Nanobody substitutions against a Halobacillus phosphoesterase

The target is an MJ0936 family phosphoesterase from Halobacillus.

Target sequence: MKRMAVMTDVHGNIYALQAVLRDIRKQHVDRLYCMGDIIGIGPFSNQVCEWFYSLKDTEIVRGNHDEAVLALINGEPYPESRINVQEHHQWVADRLYKRYAKWMERLPRQIVTKIEARTFQFTHYPMDTKSSLLPISEDPFDQLVPPNGENFSQLDGLEAETVLCFGHDHDVHHFSMNERVFFNPGSLGCYDEPYARYGIIEIDGRKVRFMKRRVPYPMDTYVEHLNRIDFPRKEVILKLFQKNRRTHHDTTEAHRISSNHYNE

Starting nanobody (VHH), numbered sequentially rather than by an antibody scheme: QLQLVESGGGLVQAGGSLRLSCTASGRTYIMGWFRQGPGKEREFVARISRNGIRKYYADSVKGRFTISRDNAKNTLYLQMNSLKSEDTAVYYCAAVRSLGFGPGVEYESWGKGTRVTVSS

Predicted structure:
């Protein structure tokens, strides 16, 4: 039997990450997998990177925010789809330590490995074969189809009986289609309740069990710290943590983060 | 305000072909075709990624319809072959202009539609 922690979309939330890492130490896991977007949105990129840079028995893939920031650092084309948040990514790029940028450049986009009797794939978002070689400026991680069994049945390149762990969509997803299992534990760093989310996967031969964990963390302290920092698009980012406490906000619902859409 | 203008609709015999176009007034990210037949709800037909590499089709049109785009012209196309009477509908172009921080895809802009009638 193997026991693994899986997490995604940390987004520079050092407070949530620290709480989750303390909880993981109690879970006796064999490995930790992170499905990317460790930076962007939250401002504590160097602090989050330092943890992952030094952690043992940890596998990490790049997410779209990670790659967008790296593109700016390296003078490479930036994804036009994200032009409205490019100033924020530039602010992150200007402040990311060079050792973490170089380390992130070496991370893969996906990990495919056999654990016990099952194939596991860890990726930020499932990519068909054509997309897997595209630069970040061509949106290889785009969510052209929302994550569900019907939509993911159209993806190519997945082995039979694969367990695919993914992120990108900040909501929790857990569904099966054609003997494949798809699991997203939800964003660790971007949730409108004072809990950091991650997953535990147990595998024994071919049998796989999923545990969705919600770890209390000092979200009010995190938000207070955000308010003290001057960075681009802060007002939009703060709203990610206010949705449970607020009346509806009709100016942002059309294309913004929709964690409450998960339950519908 | 992003504007989408469809063209190319008309009357066509069953088994025939028709090509729809949709011109956008500016840059778009994801684009798609939807349709609404007589007495029916609006339904998904096809969508295409910005770079044109990823394409998805409703089961009812797979193998008969091809979606494509020309980003230099801000134009979306739908090539419709082997048309059936069930394809009779008003066809709508839809677009996502750009993303913010999040991953979600919701169509923000819609055209007025172009009518396709398939006669037997």
């Amino acid at each position: 039997m193997k026991r693994m922690a899986v997490m995604t979309d940390v987004h520079g939330n050092i407070y949530a990450l620290q709480a989750v890492l303390r909880d993981i130490r109690k879970q006796h896991v064999d490995r930790l997998y992170c499905m990317g977007d460790i930076i962007g949105i939250g401002p504590f990129s160097n602090q989050v990177c330092e943890w992952f840079y030094s952690l043992k028995d940890t596998e990490i893939v790049r997410g779209n925010h990670d790659e967008a920031v790296l593109a700016l650092i390296n003078g490479e084309p930036y994804p036009e789809s994200r032009i409205n948040v490019q100033e924020h990514h530039q602010w992150v790029a200007d402040r990311l330590y060079k050792r973490y940028a170089k380390w992130m450049e070496r991370l893969p986009r996906q990990i495919v490995t056999k654990i016990e009797a099952r194939t596991f794939q860890f990726t930020h978002y499932p990519m068909d074969t054509k997309s897997s070689l595209l630069p970040i400026s061509e949106d290889p991680f785009d969510q052209l189809v929302p994550p569900n069994g019907e939509n993911f049945s159209q993806l190519d390149g997945l082995e039979a009986e694969t367990v695919l762990c993914f992120g990108h969509d900040h909501d929790v997803h857990h569904f099966s289609m054609n003997e494949r299992v798809f699991f997203n534990p939800g964003s660790l760093g971007c949730y409108d309740e004072p809990y950091a989310r991650y997953g535990i996967i147990e595998i024994d031969g071919r049998k796989v069990r999923f545990m969705k964990r919600r770890v209390p963390y000092p979200m009010d302290t995190y938000v207070e710290h955000l308010n003290r920092i001057d960075f681009p698009r802060k007002e939009v980012i703060l709203k990610l943590f206010q949705k449970n406490r607020r009346t509806h906000h009709d100016t942002t619902e059309a294309h913004r983060i929709s964690s409450n859409h998960y339950n519908e | 305000q992003l504007q989408l203008v469809e063209s190319g609709g008309g009357l066509v015999q069953a088994g025939g072909s028709l090509r729809l176009s949709c011109t956008a007034s500016g840059r778009t990210y994801i684009m798609g075709w939807f349709r609404q037949g007589p007495g029916k709800e609006r339904e998904f037909v096809a969508r295409i990624s910005r770079n044109g590499i990823r394409k998805y089709y409703a089961d009812s049109v797979k193998g008969r319809f091809t979606i494509s785009r020309d980003n230099a012209k801000n134009t979306l196309y739908l090539q419709m072959n082997s048309l059936k009477s069930e394809d009779t509908a008003v066809y709508y172009c839809a677009a996502v202009r750009s993303l913010g921080f999040g991953p979600g895809v919701e169509y923000e802009s819609w055209g007025k539609g172009t009518r396709v009638t398939v006669s037997s």

All structures and binding changes here are predictions from a computational model, not measurements.

The first mutant carries Ile48Gly, with the starting nanobody as the reference. Binder Ile48 only grazes target Leu144. The calculation is indifferent to the substitution, and the reference stays. Gly48 keeps the same marginal contact, while binder Phe34 and Arg47 gain packing against target Ala254 and Glu253, respectively. The isoleucine side chain probably contributes little to the interface.

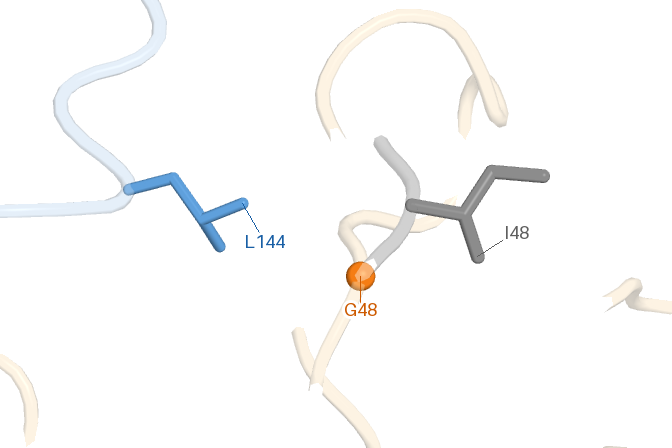
Ile48Gly near target Leu144, with the old side chain in gray, the new residue in orange and the target in blue. The close-ups each come from a single predicted structure, whose polar contacts are dashed; the description keeps to bonds found in a majority of the models.

Glu106Lys reverses the charge of a binder residue that brushes target Ala254, His255 and His261. This mutant comes out about level with the reference and is not kept. Lys106 lightly touches target Asn263, and binder Leu99 gains packing against target Ser81. Neither charge forms a salt bridge, which may be why the sign matters so little.

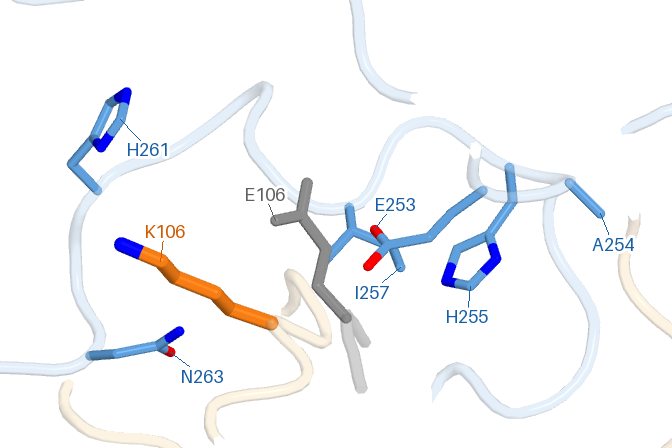
Glu106Lys with target Ala254, His255, His261 and Asn263.

Gly104Arg puts a long, positive side chain where the binder's glycine makes only faint contact with target Gln143. The calculation favors it, and it becomes the reference. Arg104 forms salt bridges with target Asp169 and Asp171. The pose shifts, and binder Ile53 loses its packing against target Lys130. The gain in predicted binding likely comes from pairing arginine with two neighboring carboxylates that glycine has no side chain to reach.

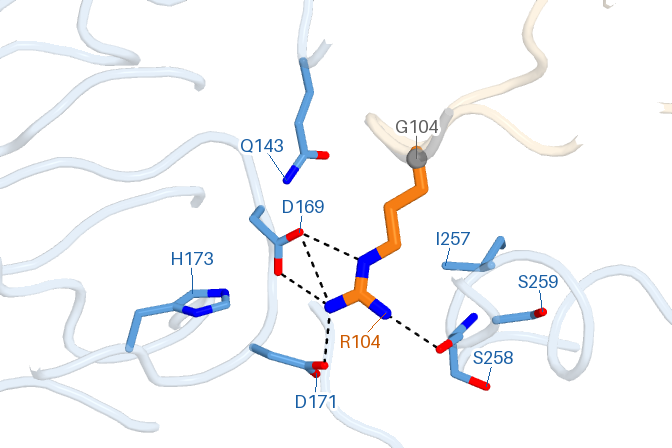
Gly104Arg with target Gln143, Asp169, Asp171 and His173.

The next mutant combines Arg54Asn and Pro103Arg. In the reference, binder Arg54 hydrogen bonds to the backbone of target Asp142, and binder Pro103 rests against target His168. The pair is strongly disfavored and is dropped. The model cannot place this nanobody reliably, so there are no new contacts to read. Asparagine may be too short to keep the hydrogen bond, or arginine too large for position 103, but the two effects cannot be separated.

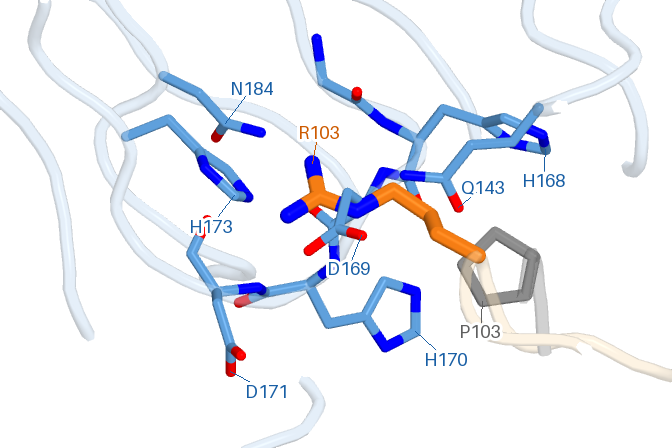
Pro103Arg, laid onto the reference pose, with target Gln143, His168, Asp169 and His170.

Phe101Trp enlarges the binder's most extensively packed side chain. Phe101 sits in a pocket formed by target Ile41, His65, Val85, His88, Arg233, Val236 and Ile237, and its backbone hydrogen bonds to target His65 and Arg82. The calculation heavily disfavors the substitution, so phenylalanine stays. No dependable pose emerges. A plausible reading is that this largely nonpolar pocket fits a single ring and has no room for the fused rings of tryptophan.

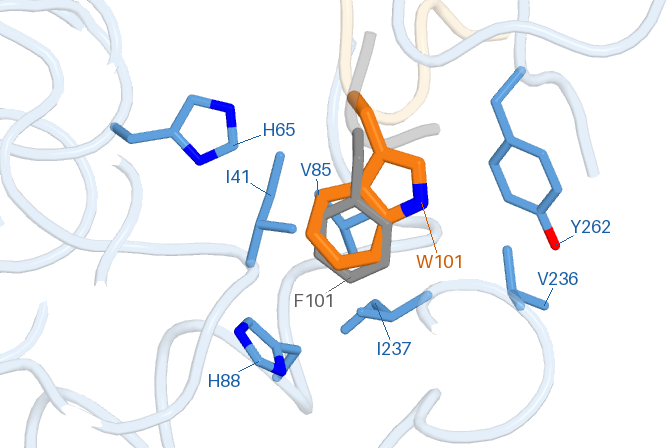
Phe101Trp among target Ile41, His65, Val85, His88, Val236 and Ile237.

Phe101Tyr adds just a hydroxyl to the same binder ring, in its pocket beside target Ile41, Val85 and Ile237. It too is disfavored by a wide margin and set aside, again with an uncertain binding mode. Burying a hydroxyl is costly unless it finds a hydrogen bond partner, and it also lengthens the side chain. Together with tryptophan, this suggests that the pocket has little tolerance for extra size or polarity.

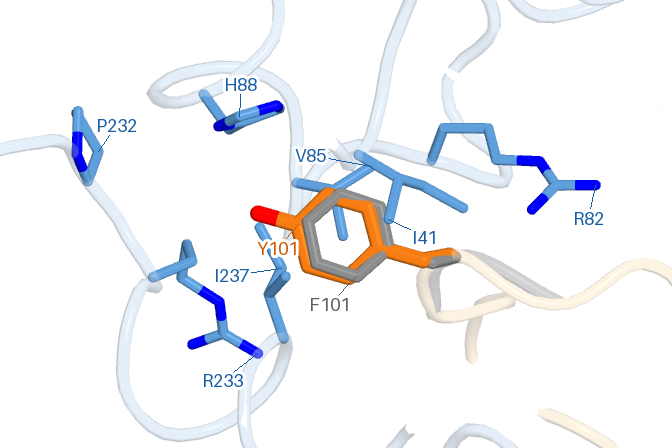
Phe101Tyr among target Ile41, Arg82, Val85, His88, Arg233 and Ile237.

Ser49Pro and Leu99Asp are tried together. Binder Ser49 is just within reach of target Leu144, while binder Leu99 lies against target Arg82 and shares a backbone-to-backbone hydrogen bond with target Ser81. The calculation strongly disfavors this mutant, leaving the reference unchanged. Its placement is too uncertain to give contacts. Proline could distort the backbone at 49, and aspartate could spoil the packing at 99; this mutant alone does not distinguish them.

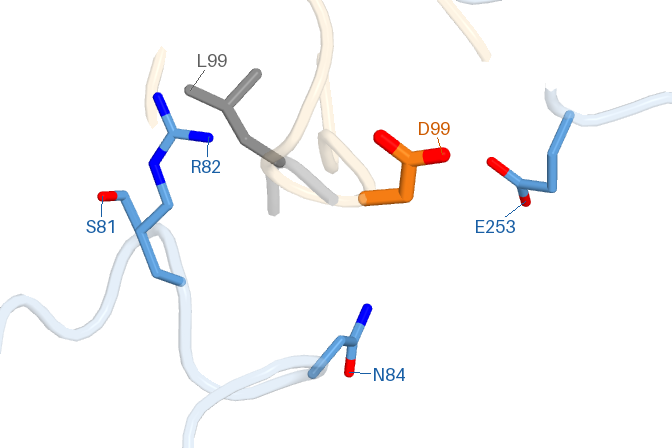
Leu99Asp from the double mutant, overlaid on the reference pose, with target Ser81, Arg82 and Asn84.

Pro103Leu replaces the binder proline that contacts target His168 with a larger, more flexible nonpolar residue. It is disfavored and is not carried forward. Leu103 packs against target His170 instead, and the pose moves. The position may suit a compact residue, with leucine too bulky to sit where proline does.

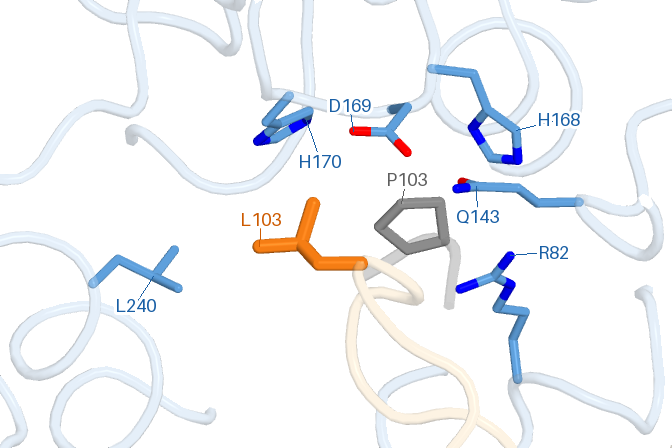
Pro103Leu with target Gln143, His168, Asp169 and His170.

Leu99Asp now appears alone, changing the binder leucine that contacts target Ser81 and Arg82. The calculation disfavors it sharply, and the reference holds. Once more there is no trustworthy pose. Aspartate is therefore enough to produce a loss like that of the earlier double mutant, and the effect of Ser49Pro remains unknown. A nearby target arginine might seem to invite an acid, but this site probably needs nonpolar packing against Arg82 more than an opposite charge.

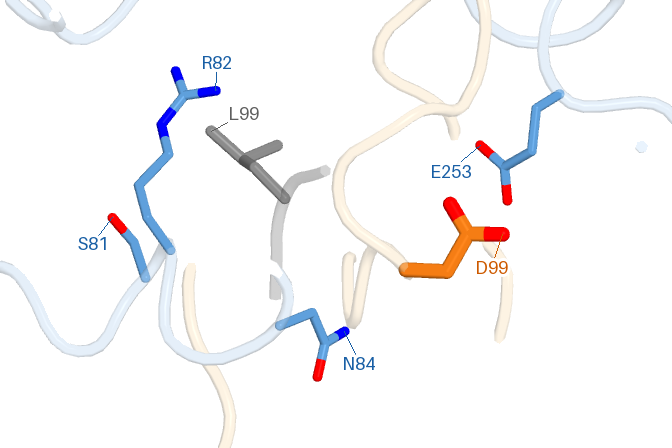
Leu99Asp alone, overlaid on the reference pose, with target Ser81, Arg82, Asn84 and Glu253.

Tyr29His changes a binder ring that packs against target Ser81 and Asp139 and hydrogen bonds to target Asp142. The result is essentially neutral, so tyrosine is retained. His29 makes the same contacts. Elsewhere, binder Ile30 gains packing against target Asp142, and binder Tyr56 trades packing against target Leu144 for a hydrogen bond to target Asn151. Either polar ring appears able to do the job at 29.

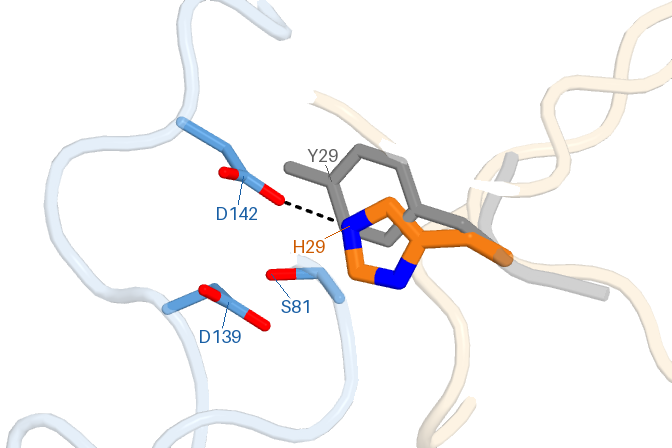
Tyr29His with target Ser81, Asp139 and Asp142.

Another mutant pairs Ile30Met with Pro103Ser. Binder Ile30 leans on target Leu144, and binder Pro103 on target His168. This combination is favored by the calculation, and both substitutions join Arg104 in the reference. Met30 reaches target Asp142 as well as Leu144. Ser103 keeps the packing against His168 and adds hydrogen bonds to its backbone and to target Gln143. Binder Asp59 is no longer close to the like charge of target Glu150, though the backbone of binder Phe101 loses its hydrogen bond to target Arg82. Broader packing at 30 and a small hydrogen-bonding residue at 103 could each help, but neither is tested alone.

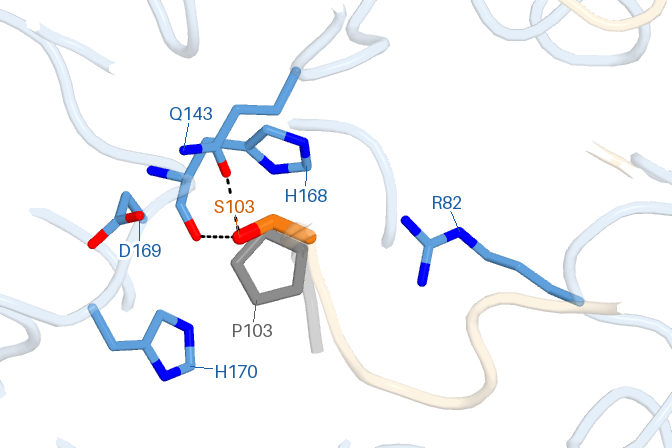
Pro103Ser with target Arg82, Gln143, His168, Asp169 and His170.

Ile53Thr puts a smaller, polar residue where the binder now only skims target Leu134. The calculation shows no real preference, and isoleucine stays. Thr53 has a glancing contact with target Lys130, binder Ser49 settles against target Leu144, and binder Asp59 again approaches target Glu150. Position 53 seems too peripheral for this change to matter.

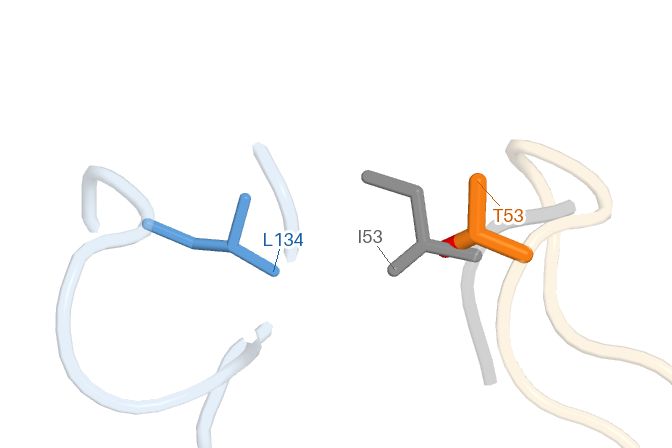
Ile53Thr near target Leu134.

Leu99Val and Val105Phe alter two residues of the binder's long third binding loop. Leu99 has its backbone hydrogen bond to target Ser81 and its packing against target Arg82, while Val105 scarcely meets target Gln143. The calculation favors the mutant, which becomes the reference. Val99 preserves the leucine's contacts and adds packing against Ser81, whereas Phe105 only brushes target Gln143 and Leu144. In the shifted pose, binder Arg54 gains a salt bridge to target Asp128, and binder Phe101 recovers its backbone hydrogen bond to Arg82. Hydrogen bonds from binder Asn51 to target Glu138 and from Arg54 to target Ser131 are lost, and binder Asp59 sits near target Glu150. The result fits a nonpolar preference at 99, although the gain could stem from either substitution or both.

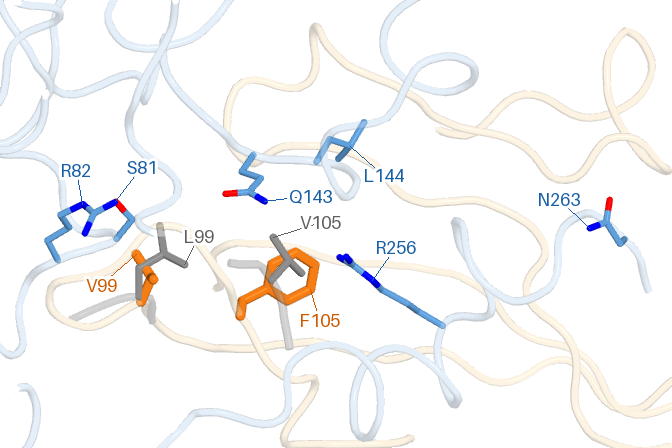
Leu99Val and Val105Phe with target Ser81, Arg82, Gln143 and Leu144.

Arg27Lys is tried with Tyr56Val. Binder Arg27 packs against target Glu80 and forms a salt bridge with it, and binder Tyr56 covers target Leu144 and Val145. The mutant is strongly disfavored and is not kept. Lys27 retains the salt bridge, but Val56 has no consistent target contact. As the pose shifts, binder Met30 loses its packing against target Asp142 and Leu144, and binder Tyr29 its hydrogen bond to Asp142. New hydrogen bonds, from binder Arg54 to target Asn151 and Gln154 and from binder Ser98 to the backbone of target Ser81, do not compensate. The contacts hint that the missing ring at 56 matters, but the two substitutions are not separated.

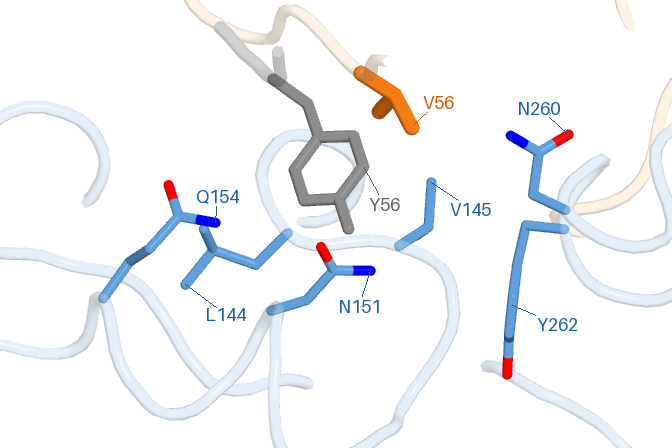
Tyr56Val with target Leu144, Val145, Asn151 and Gln154.

The best design overall carries Ile30Met, Leu99Val, Pro103Ser, Gly104Arg and Val105Phe. The calculation favors it by a large margin over the start, and its interface is predicted with moderate confidence.

Final sequence: QLQLVESGGGLVQAGGSLRLSCTASGRTYMMGWFRQGPGKEREFVARISRNGIRKYYADSVKGRFTISRDNAKNTLYLQMNSLKSEDTAVYYCAAVRSVGFGSRFEYESWGKGTRVTVSS

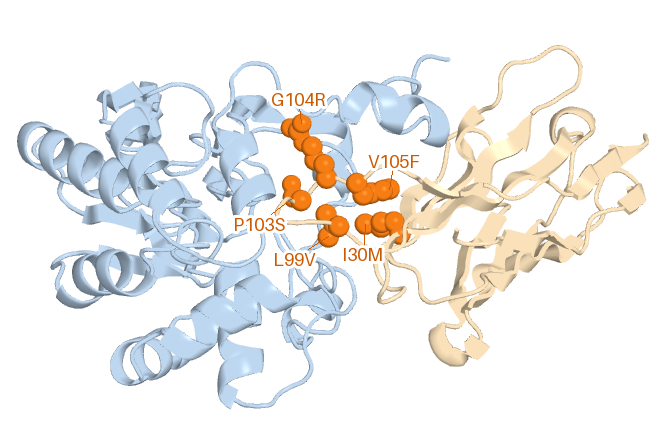
The final complex, with the target in pale blue, the binder in pale orange and side chains that differ from the start as orange spheres.

Against this target, the predictions favor a binder anchored by its third loop. They prefer phenylalanine at 101 in the pocket around target Ile41, Val85 and Ile237, and arginine at 104 against target Asp169 and Asp171. They also suggest a nonpolar residue at 99 beside target Ser81 and Arg82, and a compact one at 103 beside target His168. Valine and serine fill those roles in the best design, though each is supported only as part of a pair.

Around that loop, the favored design meets target Glu80 with arginines at 27 and 50, and target Asp128 with another at 54. It offers a hydrogen-bonding ring at 29 to target Asp142, and covers the target's Leu144 and Val145 patch with Met30 and Tyr56. The substitutions tried at binder positions 48, 53 and 106 make little predicted difference. The predictions argue against a larger or more polar ring at 101, aspartate at 99 and bulk at 103, and, less certainly, against shortening the side chains at 54 and 56.